# Fitting a nanobody to a Deinococcus DUF1795 protein

How can a nanobody cover greasy side chains while satisfying the polar groups among them? This site on a DUF1795 domain-containing protein from Deinococcus mixes leucines, tyrosines and charged residues with exposed backbone that invites hydrogen bonds.

Target sequence: MRHPCVLPVLLTAALGAAQAATFTSPRDGLSVTAPPGWLKRDVAGVTVKYAAPTTVQGFRPNINVVVQTLKTPMTLAQYYARSAADLKLLLPGGKILGNAPLTFGGIKGSQTTYQGRQGARTLYYQSAYILRGKKAYLITGTTLKGAGAEAALKKVMTPFVKSFRFTK

Starting nanobody: EVQLVESGGGLVQPGGSLRLSCTTSTSFGFVYATGWYRQAPGKQRELVASIDKYEITDYADSMKGRFTISRDNARNTVFLEMNNLTTEDTAVYYCNARLWGLLGFRASYWGQGTQVTVSS

Co-folded model of the target and the binder:
């Protein structure tokens, strides 16, 4: 006589706690929800960084949240124009691939996709940003250039950007 | 463009002190950390000290309590105070600015270097 196994809801609570946690920065007045399975890293000059659990051909995809103080307030158009010049000057092989409107944190912003070289690697970047007063809030995902890696990054970035909240 | 102006190097006796200055200006991106590195003849460039925009510091182990890094945010200037210098501290000292591009990529920029010579 055999009974069907009970289907226990396997909640691997030990696995999910840190990965699903809300990160709050009192200093920067914001919160985000950790991407599932990604690891938080403490990095100088960054509000928060998350690293992917696996690499892509030796590169570890990551997401950075950075808050920058502008000398004067800027419109999104001004920020984008300066960003294009900035990218050309500072990022080897830098090339904008796309730019589109994106609202997050209750503020109309933009998402710019671009590529650039680090050593022999060509990287793909997805940067979502909003401007409030003299502050720029940037969420930038980085992975290896390539259709599969880019699609995987987008899947993580979309809900992560939507999780952004001002706490001040 | 990024500009780094280093000053304060020179010749000093063993046991003496020097203060290096690094002033940064940029029309692009945002400097989030500034560091001092050094390279003695025949050796690899090594970190001396760095300081971020929140004044969190990092020191190479060999610098112990002899060197102090600090910043003046109003002047965009980072200082390295070097005390109890020995001949082993003789090197070219380079300022390095680490910055975020306006779209959130990382970049860095090096100064030309300033010579520190400790000799009796």
């Amino acid at each position: 006589m055999r009974h069907p196994c009970v289907l226990p809801v396997l909640l691997t609570a030990a696995l999910g706690a840190a990965q699903a946690a809300t990160f709050t920065s009192p200093r920067d007045g914001l919160s985000v929800t950790a991407p599932p399975g990604w690891l938080k890293r403490d990095v100088a000059g960054v509000t928060v960084k998350y690293a992917a659990p696996t690499t892509v051909q030796g590169f570890r995809p990551n997401i950075n949240v950075v808050v920058q103080t502008l000398k004067t307030p800027m419109t999104l158009a001004q920020y984008y124009a300066r960003s294009a010049a900035d990218l050309k000057l500072l990022l080897p092989g830098g090339k904008i691939l796309g730019n589109a409107p994106l609202t997050f944190g209750g503020i109309k912003g933009s998402q710019t996709t671009y590529q650039g070289r680090q050593g022999a690697r060509t990287l793909y970047y997805q940067s979502a940003y909003i401007l409030r007063g003299k502050k720029a809030y940037l969420i930038t995902g980085t992975t290896l250039k390539g259709a599969g890696a880019e699609a995987a990054l987008k899947k993580v970035m979309t809900p992560f950007v939507k999780s952004f909240r001002f706490t001040k | 463009e990024v500009q780094l102006v280093e000053s304060g190097g020179g010749l000093v006796q063993p046991g003496g002190s020097l203060r290096l200055s690094c002033t940064t200006s940029t029309s692009f991106g945002f400097v989030y950390a500034t560091g001092w590195y050094r390279q003695a003849p025949g050796k690899q460039r090594e970190l001396v000290a760095s300081i971020d925009k929140y004044e969190i510091t990092d020191y190479a182990d060999s610098m112990k309590g002899r060197f102090t890094i600090s910043r003046d945010n109003a002047r965009n200037t980072v200082f390295l105070e070097m005390n109890n210098l020995t001949t082993e501290d003789t090197a070219v000292y380079y300022c390095n600015a680490r910055l975020w591009g306006l779209l959130g990529f990382r970049a860095s920029y090096w100064g030309q270097g300033t010579q520190v010579t400790v000799s009796s």

Numbering is sequential along each chain, not an antibody scheme. Every structure and outcome here is a computed prediction, not a laboratory measurement.

Initially, the binder's CDR3 loop lies between the target helix bearing D86 and neighbouring strands, while CDR1 and CDR2 add contacts nearby. Each step modifies the incumbent, the best design so far, and replacements carry forward only when the prediction improves.

## W100T and L102R

In CDR3, W100 rests against target V46, N64 and V66 and hydrogen-bonds to the G45 backbone, while binder L102 contacts target Y79, R82, S83 and D86. What happens with threonine and arginine, respectively?

The modelled interface improves, and both carry forward. R102 keeps leucine's contacts and adds a salt bridge to target D86, despite the nearby positive R82. T100 makes little contact, but binder D52 gains a hydrogen bond to target G45. Either replacement could be responsible.

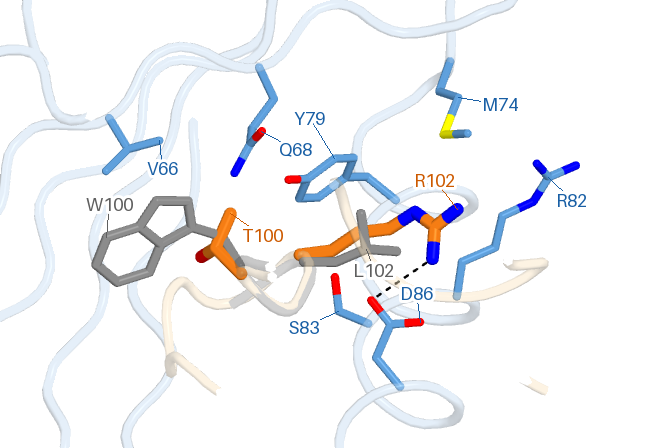
L102R and W100T near target V66, R82 and D86, with old side chains gray, new ones orange and target residues blue. In every panel, a dashed line is a polar contact in that particular model; the text goes by what most predictions agree on, which may be fewer bonds.

## T100E

Binder T100 only grazes target V66 and Q68. Does the longer glutamate make a difference?

The prediction is essentially unchanged. E100 meets V66 and hydrogen-bonds to Q68, but the cost of stripping water from its charge may offset these contacts.

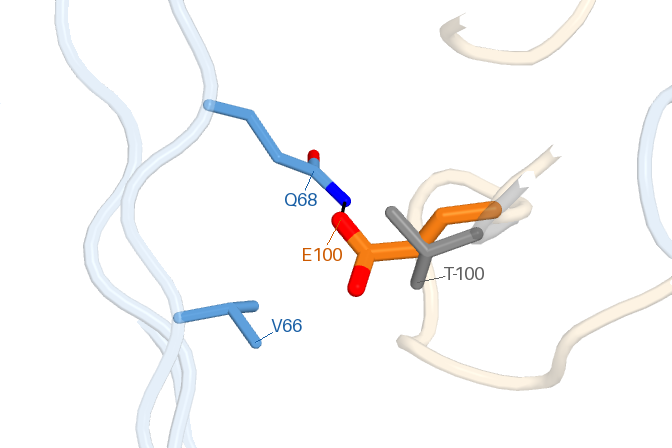
T100E beside target V66 and Q68.

## Y54E and L103R

CDR2's Y54 lies against target R27, D28 and G45, hydrogen-bonding to D28. CDR3's L103 nestles among target S83, L87, T112, Y114 and Y129. How do charged replacements fare?

The predicted loss is large, and the binder cannot be placed reliably. Glutamate may repel target D28, and arginine may bury a charge in a pocket suited to leucine.

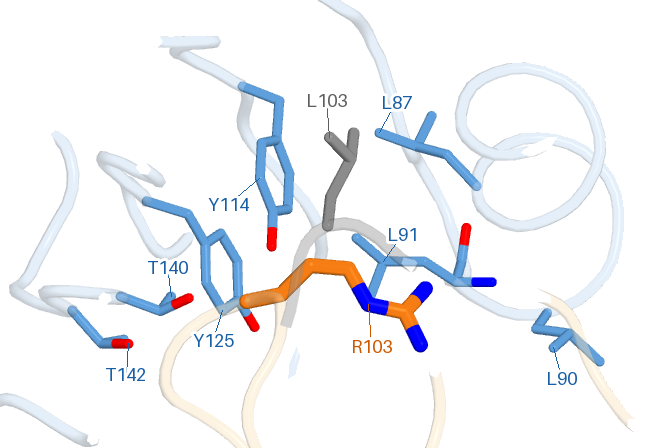
L103R laid onto the earlier design's pose, near target L87, Y114 and T140.

## T100S

Binder T100 sits loosely by target V66 and Q68. What if it loses its methyl group, becoming serine?

The two designs come out about level. S100 just brushes Q68, suggesting that the methyl contributes little.

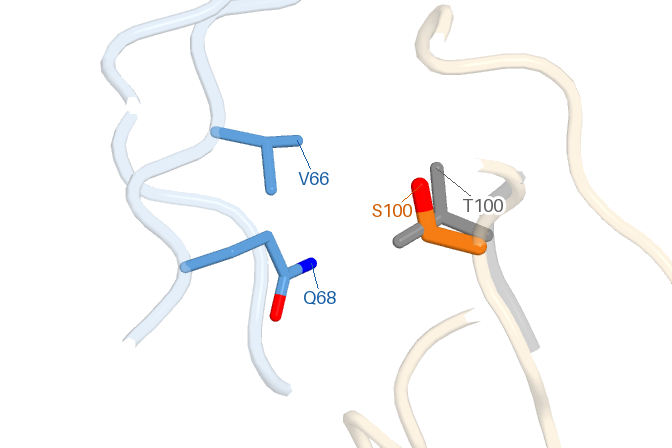
T100S beside target V66 and Q68.

## G29K, A33L and K53F

In CDR1, G29 hydrogen-bonds through its backbone to target D86, and A33 grazes target A44. CDR2's K53 touches target G45 and bonds to the V67 backbone. What follows from replacing all three?

The modelled interface deteriorates. L33 settles against A44, but K29 and F53 find no lasting partners, and binder F30 shifts toward the target helix. The lost hydrogen bonds are a plausible cause.

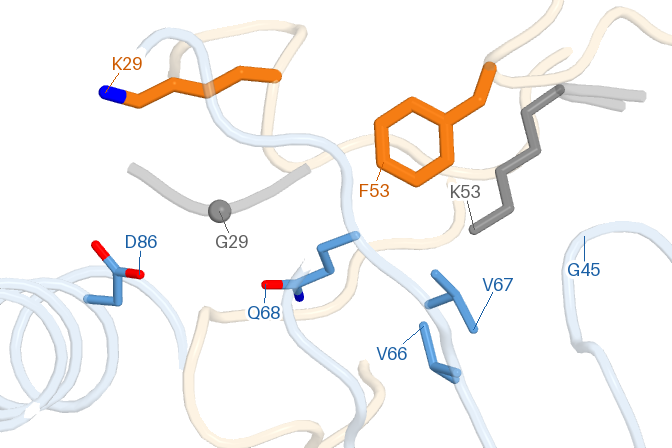
K53F and G29K with target G45, V67 and D86.

## K53R and F105L

Binder K53 bonds to the target's V67 backbone, while CDR3's F105 spreads across target D86, L87, L90, L91, Y114 and Y125. How do arginine and leucine compare?

They come out behind in the prediction. R53 keeps its backbone partner and adds a salt bridge to target D28. L105 retains much of the packing but loses a backbone hydrogen bond to target Y114, and binder G29 loses its bond to D86. These losses may outweigh the new bridge.

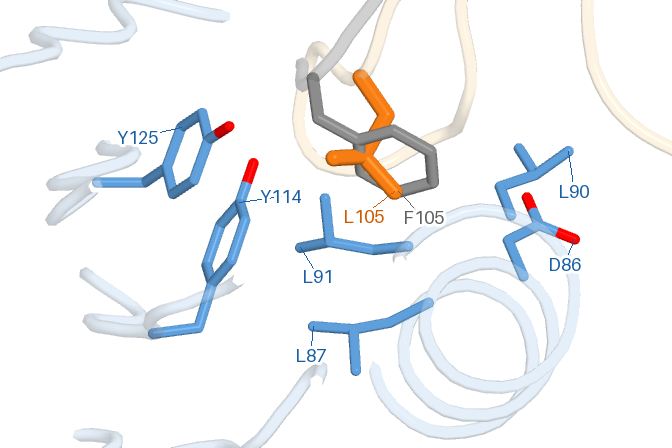
F105L among target L87, L90, L91 and Y114.

## A33W and D52Y

Binder A33 scarcely reaches target A44, while CDR2's D52 touches A44 and hydrogen-bonds to the neighbouring G45 backbone. What do two aromatic rings do here?

Together they are expected to hurt. W33 makes no stable contact, Y52 touches A44 without the hydrogen bond, and CDR1 contacts rearrange. The rings may be too bulky beside this target loop.

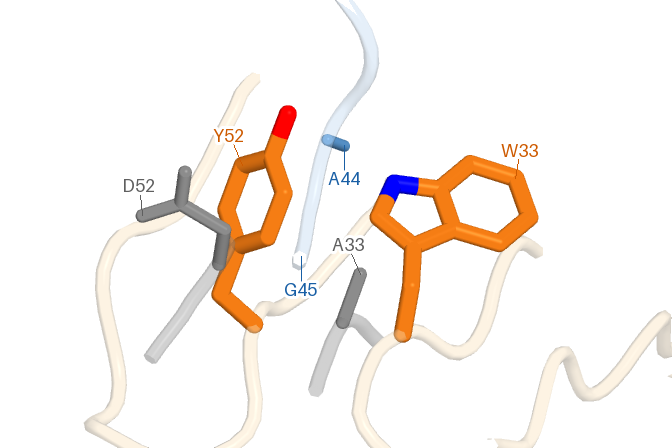
D52Y and A33W beside target A44 and G45.

## F30W and Y54M

Binder F30 leans on target Q68 and L70, and binder Y54 on target R27, D28 and G45. What comes of tryptophan and methionine?

The result is a predicted loss. W30 moves to target D86 and L90, while M54 loses touch with the target. Methionine cannot reproduce tyrosine's hydrogen bond to D28, although the CDR1 shift could also matter.

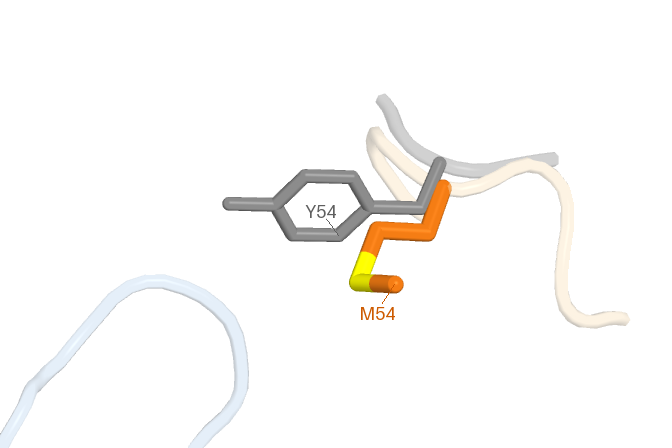
Y54M, with the old binder laid onto the new pose and no target residue close enough to draw.

## A33L

Binder A33 makes only glancing contact with target A44. What does leucine do on its own?

It brings a predicted gain and joins the incumbent. L33 presses against A44 and binder Y32 reaches target V46, although G29's bond to target D86 goes. Leucine probably fills a small gap, which suggests that its earlier companions, G29K and K53F, lay behind that step's loss.

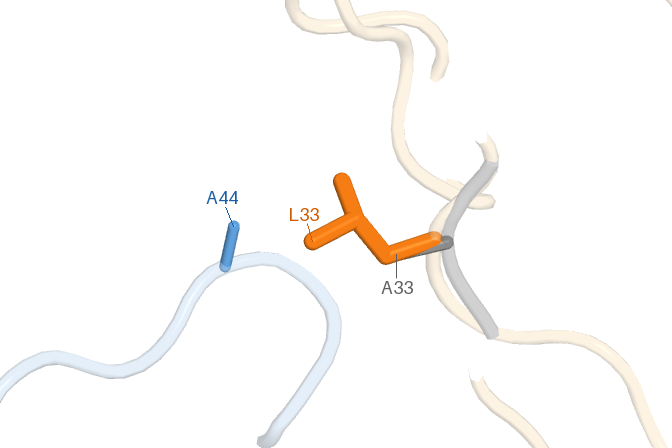
A33L beside target A44.

## V31I, K53E and R102L

Binder V31 has no regular partner, K53 bonds to target V67, and R102 pairs with target D86. How does this triple replacement fare?

It falls behind in the prediction. I31 and E53 make no steady contact, and binder L33 and D52 stop packing against target A44. L102 keeps the helix contacts except the salt bridge. The charge reversal is a likely contributor, since glutamate cannot donate lysine's hydrogen bond.

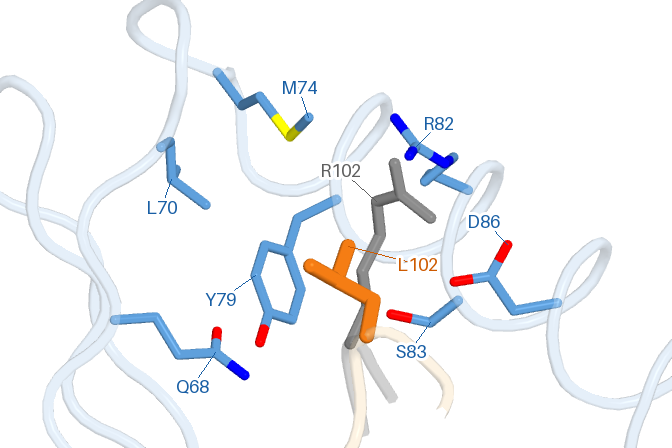
R102L near target Y79, R82, S83 and D86.

## F28G, F105A and R106Q

Binder F28 covers target L89 and L90, F105 covers the patch around target L91 and Y114, and R106 sits near the like-charged target K49. What follows from removing two rings and a charge?

The modelled interface improves, making this the incumbent. G28 and Q106 touch only lightly, while A105 keeps L91 and the backbone bond to Y114. Binder V2 and A107 now reach target L89 and L90, respectively, and G29 regains its bond. Reduced repulsion or room to settle closer could explain the gain.

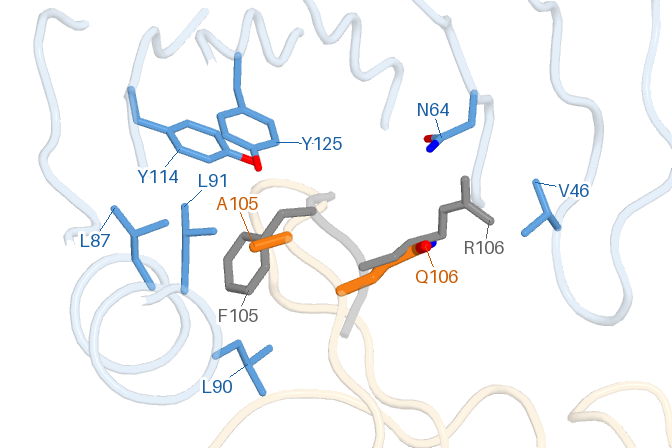
F105A and R106Q near target V46, N64, L91 and Y114.

## L103I and G104D

Binder L103 fills its pocket while its backbone bonds to target Y114, S127 and T140. Its neighbour G104 skims target Y114, L138 and T140. What do isoleucine and aspartate change?

The prediction deteriorates sharply, leaving no trustworthy binding arrangement. Branching near the backbone may disturb those bonds, or aspartate may force charge into a space that suits glycine.

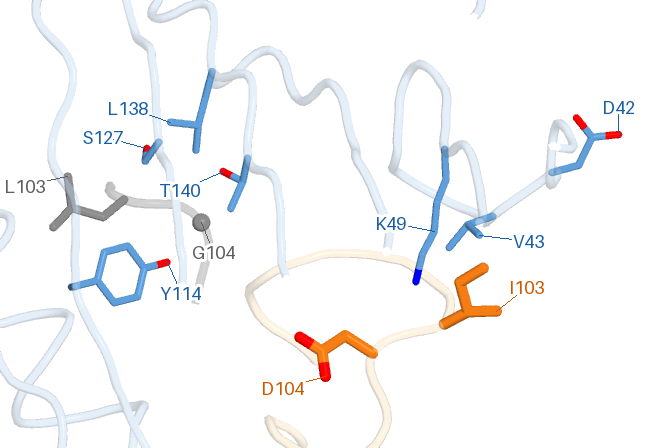
L103I and G104D laid onto the earlier design's pose, near target Y114, S127, L138 and T140.

## Y32R and Y109R

Binder Y32 touches target G45, and CDR3's Y109 touches target L90 and bonds to the L89 backbone. How do two arginines compare?

The prediction hardly moves. R32 adds a bond to the target's A44 backbone and contact with V46, while R109 keeps the L89 bond but leaves L90. Gains and losses apparently cancel.

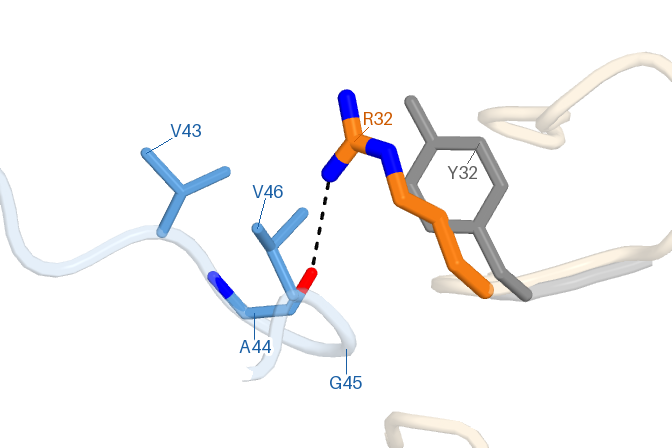
Y32R beside target A44, G45 and V46.

## Y54E, G101Q and A105I

Binder Y54 bonds to target D28, G101 brushes target D86, L90 and L138, and A105 meets target L91 and Y114. What happens with an acid in CDR2 and more bulk in CDR3?

The combination is expected to hurt badly, and no dependable pose emerges. Repulsion from D28 or crowding of CDR3 could be responsible.

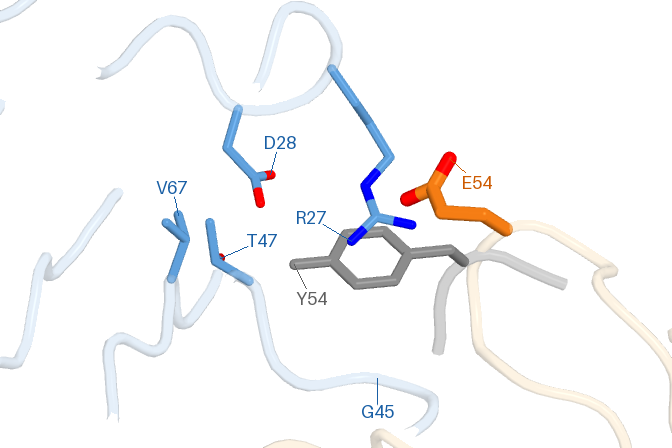
Y54E near target R27, D28 and G45.

## Y32L and R102P

Binder Y32 rests on target G45, while R102 has backbone bonds to target Y79 and D86, plus its salt bridge. What do leucine and proline do?

The design roughly ties with the incumbent, which stays. L32 still meets G45. P102 retains target Y79 and S83 but gives up D86, so the salt bridge appears dispensable, perhaps because repulsion from target R82 disappears with it.

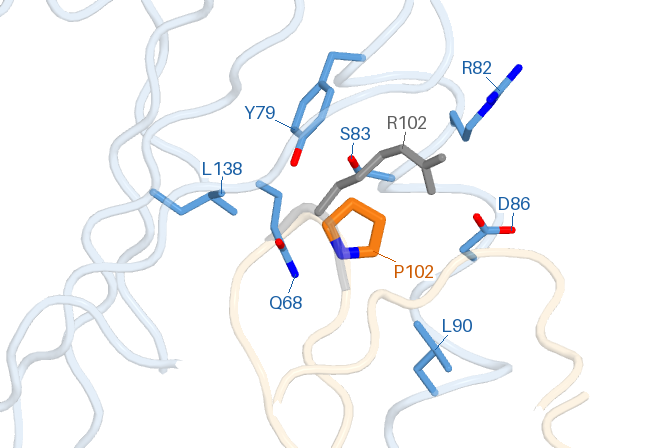
R102P near target Y79, R82, S83 and D86.

## G101I and A105M

Binder G101 lightly touches target D86, L90 and L138, and A105 sits against target L91. What is the effect of larger hydrophobic side chains?

The design comes out behind in the prediction. I101 meets L90 and bonds through its backbone to target Q68, while M105 adds packing against target Y114 and Y125. However, binder V2, G29 and L99 lose helix contacts, so the bulk may displace other parts of the interface.

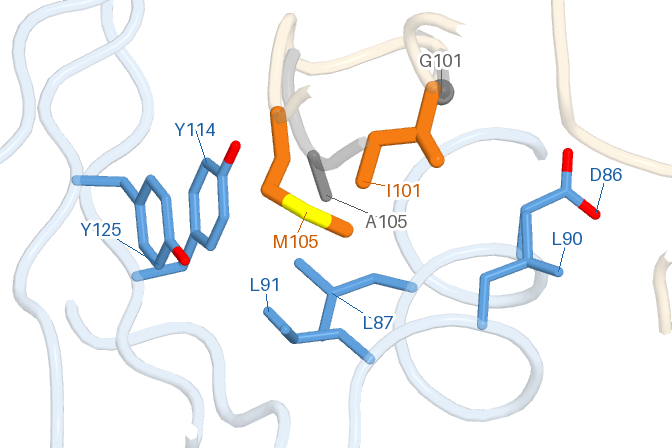
A105M and G101I near target L90, L91, Y114 and Y125.

## W100T, L102R, A33L, F28G, F105A and R106Q together

The best design carries these replacements and comes out far ahead of the start, with a confidently predicted interface.

Final nanobody: EVQLVESGGGLVQPGGSLRLSCTTSTSGGFVYLTGWYRQAPGKQRELVASIDKYEITDYADSMKGRFTISRDNARNTVFLEMNNLTTEDTAVYYCNARLTGRLGAQASYWGQGTQVTVSS

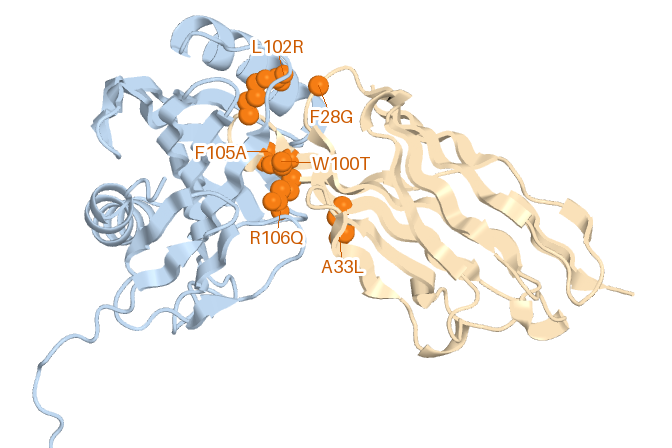
The whole final complex, with the target pale blue, the binder pale orange and side chains that differ from the start as orange spheres.

## What this target wants

The predictions favor a CDR3 held by backbone hydrogen bonds, with L103 in the pocket by target Y114 and Y129 and small residues nearby: glycine at 101 and 104, alanine at 105. Binder position 100 accepts threonine, serine or glutamate, 102 accommodates arginine or, alongside Y32L, proline, and neutral Q106 avoids a like charge near target K49.

Elsewhere, they favor leucine at binder 33 against target A44, the only gain traced to a single replacement. They also favor retaining binder D52, K53 and Y54, which hydrogen-bond to target G45, V67 and D28, respectively.

The predictions disfavor charge at binder 103 or 104, acids at 53 or 54, large rings at 33 and 52, and bulk at 101 and 105, although each warning rests on combined replacements. An added contact seems useful only when it outweighs what it displaces.